Q: The target is a cupin domain-containing protein from Pseudomonadota.

Target sequence: MNTTLSDTSAVADGLPHTTMTRAGTQPSMAGPSGFFTRLVRVDPLFPANENINASGAYVTFEPGARSAWHTHPCGQHLVVTSGVGLTQEWGKPVQEIRPGDVIWCPPGVKHWHGAAPGTAMTHLAITGTTAHGKNVEWLEKVSDEQYNAR

Starting nanobody, numbered sequentially: QVQLQESGGGLVQAGGSLRLSCAASGGTSSIYVEGWFRQAPGKEREFVAASFFNNILTYYADSVRGRFTISRDNAKNTVYLEMNSLKPEDTAVYYCAAGRKPSSGFPEPSSYDFWGQGTQVTVSS

A: All structures and binding effects described here are computed, not measured.

Q: What does Tyr32→Val/Phe52→Arg do to the nanobody?

A: Tyr32 in CDR1 rests on the target's Pro27, and Phe52 in CDR2 on its Met29. Predicted affinity decreases sharply, and no reliable pose emerges. Shrinking one ring and replacing the other with a charge probably spoils nonpolar packing, so the starting sequence remains the working design.

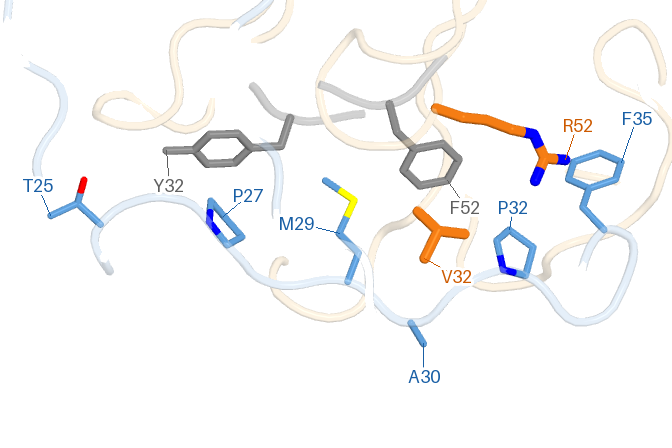
Tyr32→Val/Phe52→Arg, with old side chains gray, new ones orange, and target residues, including Pro27 and Met29, blue. Each close-up shows one of several predicted models, with close polar atoms joined by dashes; the discussion ignores those that don't recur across predictions.

Q: What about Ser29→Phe/Pro107→Glu/Ser111→Thr?

A: Ser29 lies in CDR1 and the others in CDR3, none steadily touching the target. The variant is predicted to improve binding and becomes the working design. The new residues make no lasting contacts either, leaving the gain unexplained.

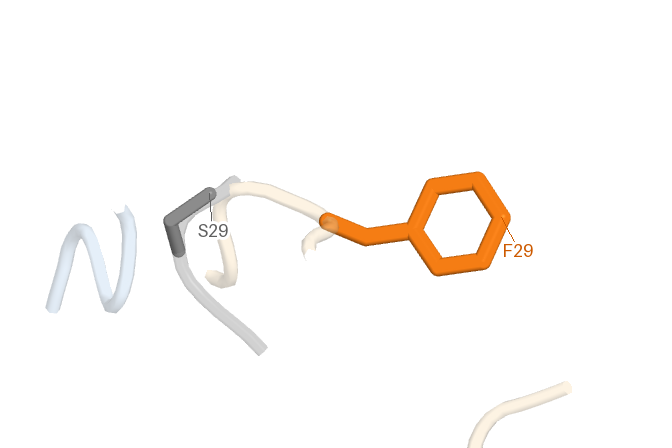
Ser29→Phe, with the old binder overlaid on the new pose and no target residue nearby.

Q: And Phe29→Tyr/Phe53→Arg/Leu57→Ile?

A: Binder Phe29 has no steady partner. In CDR2, Phe53 sits against the target's Pro27, Met29 and Pro44, and Leu57 against its Val42. There is a large decrease in predicted affinity, with no dependable pose. Arginine likely suits that nonpolar patch poorly, though the other swaps may contribute.

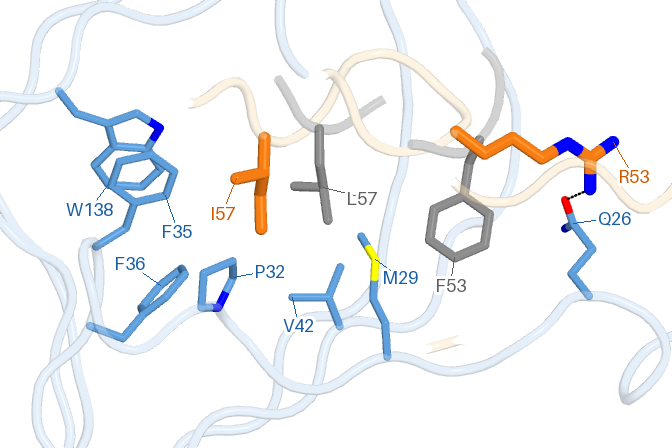
Phe53→Arg/Leu57→Ile near target Met29, Val42 and Trp138.

Q: How does Ser103→Gly/Ser104→Trp fare in CDR3?

A: Both serines graze the target's Met29, and Ser104 also brushes its Ala30 and Pro32. The pair is predicted to impair binding. Trp104 lies against target Ala30, Pro32 and Ser33, while Gly103 loses contact. Added loop flexibility or awkward bulk may outweigh the new packing.

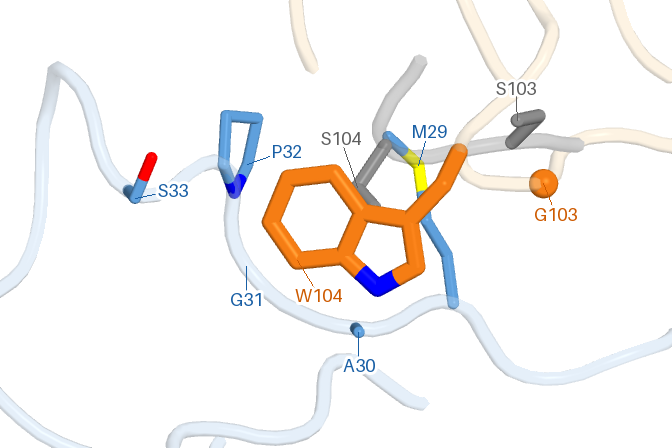
Ser103→Gly/Ser104→Trp beside the target stretch from Met29 to Ser33.

Q: What happens with Phe29→Val/Asn55→Gln?

A: Binder Phe29 lacks a regular contact. Asn55 in CDR2 hydrogen-bonds to the backbone of target Gly133 and, through its own backbone, to target Asn135. Predicted affinity is essentially unchanged, and the working design stays. Val29 finds no partner and Gln55 keeps only the Asn135 bond, suggesting the Gly133 bond is dispensable.

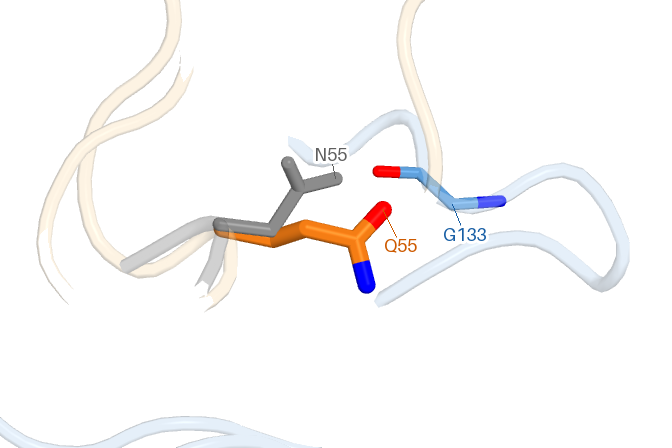
Asn55→Gln next to target Gly133.

Q: And Phe29→Ser/Phe53→Val/Thr111→Ser?

A: Of these, only Phe53 engages the target, at Pro27, Met29 and Pro44. The swaps are predicted to impair binding severely, leaving no trustworthy pose. Since both serines restore starting residues, the likeliest cause is that valine cannot span the patch the ring covers.

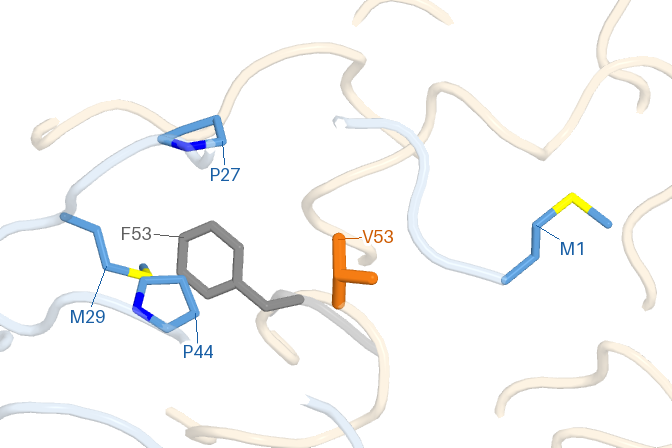
Phe53→Val among target Met1, Pro27, Met29 and Pro44.

Q: What comes of Phe52→Leu/Asn55→Asp?

A: Phe52 touches the target's Met29, and Asn55 bonds to its Gly133 and Asn135. Predicted affinity decreases greatly. The Met29 and Asn135 contacts survive, but the Gly133 bond goes, and binder Ser71 meets that glycine instead. Binder Ile56 loses target Phe46 and Pro47, and binder Arg65 loses its salt bridge to target Glu137. Aspartate's side chain cannot donate a hydrogen bond and leucine is smaller, so either could unsettle CDR2.

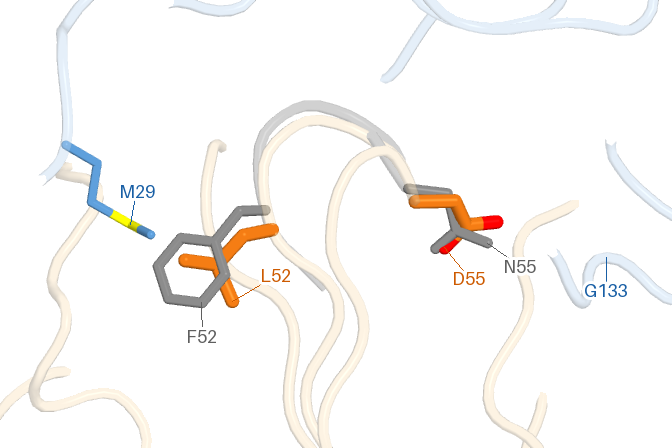
Phe52→Leu/Asn55→Asp with target Met29 and Gly133.

Q: What about Ser30→Leu/Asn55→Gln/Phe106→Tyr?

A: Ser30 in CDR1 has no stable contact, Asn55 makes those same bonds, and Phe106 in CDR3 leans on target Pro32. This variant is predicted to impair binding greatly and cannot be placed reliably. Gln55 is tolerated in an earlier variant, so suspicion falls on Leu30, the added hydroxyl of Tyr106, or the combination.

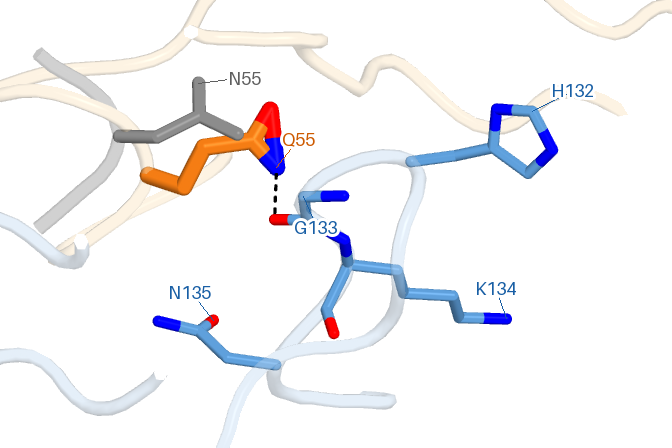
Asn55→Gln beside target His132 through Asn135.

Q: How about Phe53→Leu/Tyr59→Asn?

A: Phe53 covers the target's Pro27, Met29 and Pro44, while Tyr59, also in CDR2, covers its Pro32, Phe35 and Trp138. Predicted affinity decreases steeply. The pose shifts: Leu53 loses target Met29, which binder Leu57 picks up, Asn59 retains only target Phe35, and Ile56 leaves target Pro44, Phe46 and Pro47. The broad rings probably help seat the loop, though their effects cannot be separated.

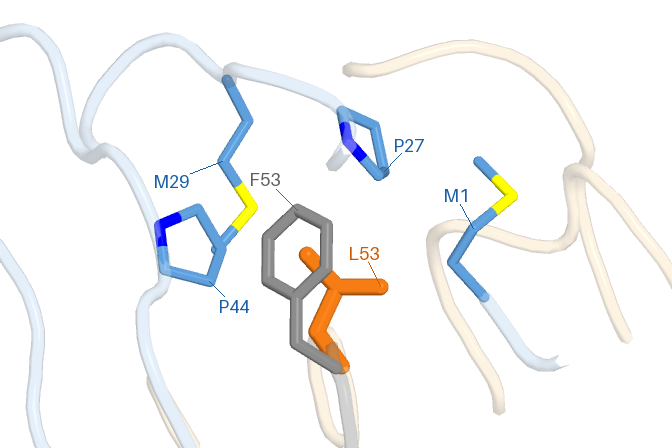
Phe53→Leu amid target Met1, Pro27, Met29 and Pro44.

Q: And Phe53→Val/Thr58→Arg?

A: Phe53 occupies that same patch, and the backbone of Thr58 in CDR2 bonds to target Trp138. A large decrease in predicted affinity follows, without a credible pose. Losing the ring may be enough, though arginine could also crowd the backbone pairing.

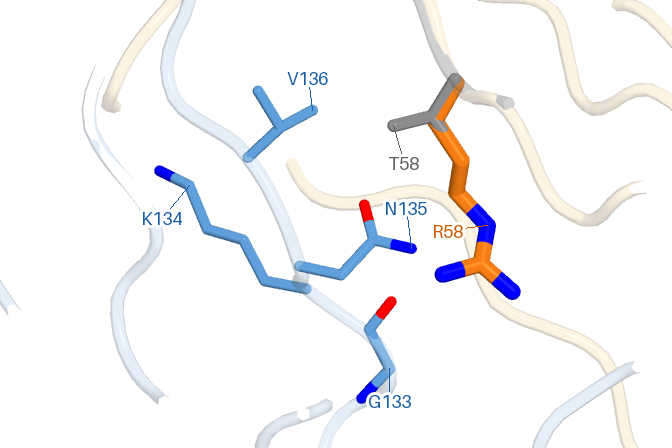
Thr58→Arg, overlaid on the earlier design's pose, near target Gly133 through Val136.

Q: What does Tyr32→Gly/Thr111→Gly do?

A: Tyr32 contacts target Pro27, whereas Thr111 has no steady partner. The swaps are predicted to impair binding heavily, and the pose becomes uncertain. Aromatic rings stack well on proline, so that loss is a plausible cause, as are loops loosened by glycine.

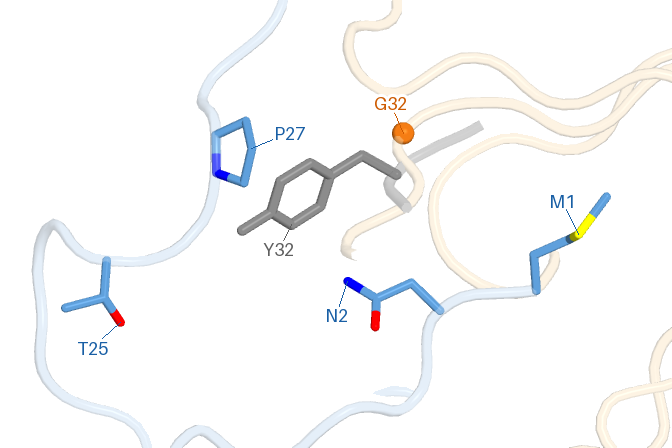
Tyr32→Gly near target Met1, Asn2, Thr25 and Pro27.

Q: What about Ser30→Lys/Leu57→Met?

A: Ser30 makes no lasting contact, and Leu57 meets target Val42. Predicted affinity increases, making this the working design. Lys30 has no steady partner here, Met57 keeps the Val42 contact, and binder Thr58 gains a hydrogen bond to target Asn135. Flexible, unbranched methionine may let CDR2 settle better, but neither swap is tested alone.

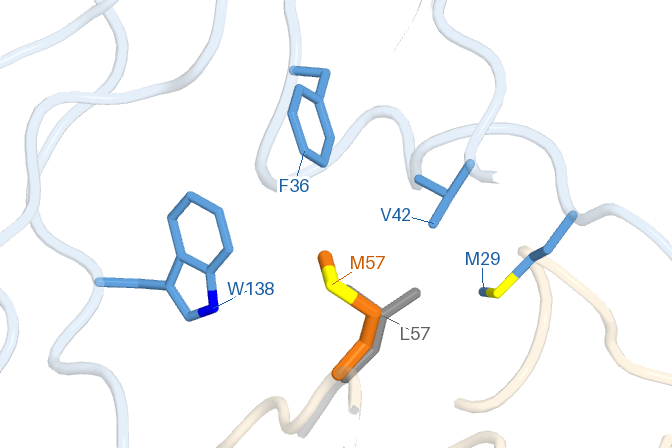
Leu57→Met with target Met29, Phe36, Val42 and Trp138.

Q: And Asn55→Phe/Tyr59→Val?

A: Asn55 bonds to the target's Gly133 and Asn135, and Tyr59 nestles against its Pro32, Phe35 and Trp138. Predicted affinity decreases sharply. Phe55 keeps the Asn135 bond but merely rests on Gly133, and Val59 reaches only Phe35. The binder shifts, gaining some contacts but losing Thr58's hydrogen bonds and Thr69's contact with target Lys134. Valine is probably too small here, though the bulk of Phe55 may also matter.

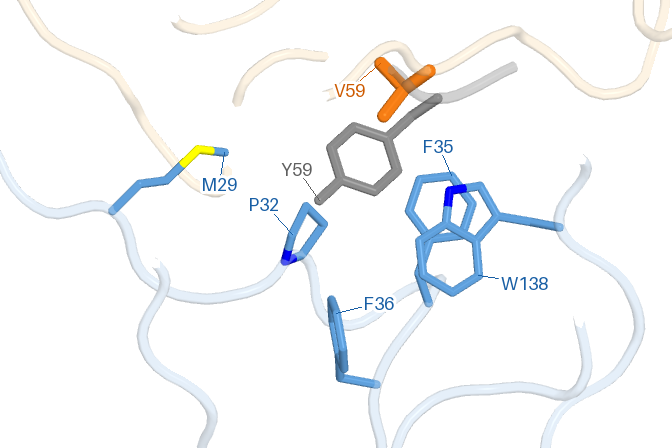
Tyr59→Val facing target Pro32, Phe35 and Trp138.

Q: How does Gly105→Asp/Tyr112→Leu fare?

A: Neither CDR3 residue consistently touches the target. The pair is predicted to improve binding and joins the working design. The replacements also lack steady contacts, but binder Phe53 regains target Pro27 and binder Ser104 settles on target Ala30, suggesting an indirect effect on loop shape.

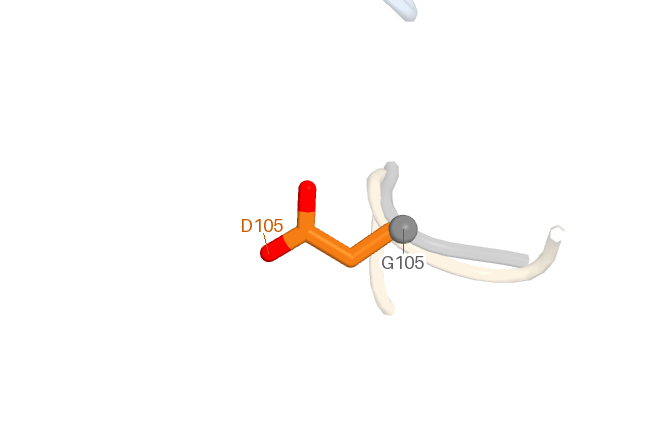
Gly105→Asp, with no target residue close enough to show.

Q: What happens with Val33→Ala/Phe53→Val?

A: Val33 in CDR1 has no regular partner, while Phe53 spans target Pro27, Met29 and Pro44. The variant is predicted to impair binding severely and yields no reliable pose. Lost ring packing again seems likely, although Ala33 might also weaken the fold.

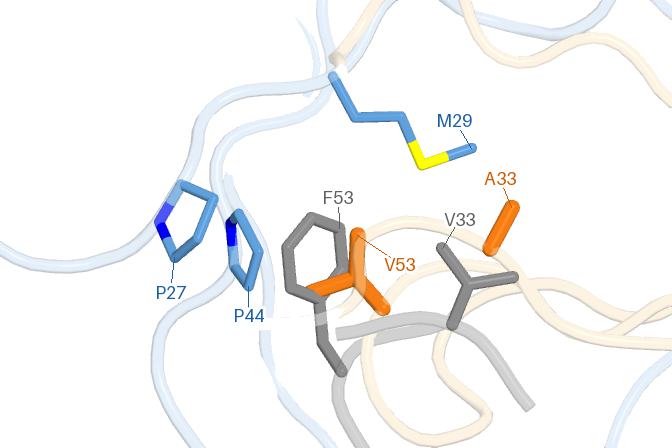
Val33→Ala/Phe53→Val near target Pro27, Met29 and Pro44.

Q: Which design comes out best?

A: The working design carrying Ser29→Phe/Ser30→Lys/Leu57→Met/Gly105→Asp/Pro107→Glu/Ser111→Thr/Tyr112→Leu, whose predicted affinity is far above the start's.

Its sequence: QVQLQESGGGLVQAGGSLRLSCAASGGTFKIYVEGWFRQAPGKEREFVAASFFNNIMTYYADSVRGRFTISRDNAKNTVYLEMNSLKPEDTAVYYCAAGRKPSSDFEEPSTLDFWGQGTQVTVSS

In its confidently modelled complex, Lys30 forms a salt bridge with target Asp7, and binder Ile31 pairs backbones with target Thr4.

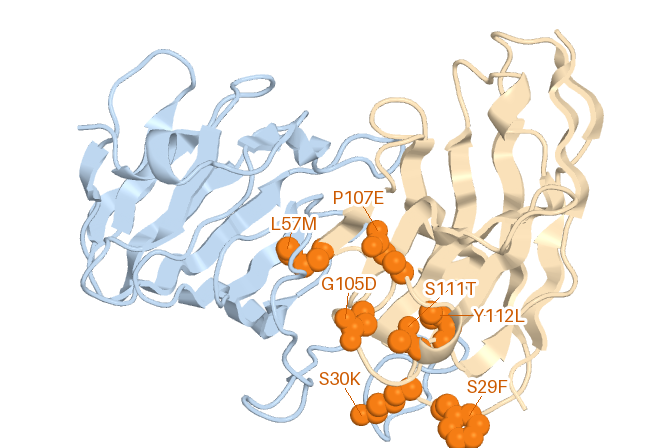
The final complex, with the target pale blue, the binder pale orange and changed side chains as orange spheres.

Q: What does this target want from a binder?

A: The predictions favor aromatic rings on its nonpolar surface: binder Tyr32, Phe52 and Phe53 over the target's Pro27, Met29 and Pro44 patch, and binder Tyr59 and Phe106 around its Pro32, with Tyr59 reaching its Phe35 and Trp138. CDR2 carries much of the interface, adding hydrophobic Ile56 and Met57 and hydrogen bonds from the small polar Asn55 and Thr58.

They disfavor shrinking those rings or replacing them with charges, though each such swap comes with others. The predicted gains keep this core and pair a conservative swap at binder position 57 with changes at the edges of CDR1 and CDR3.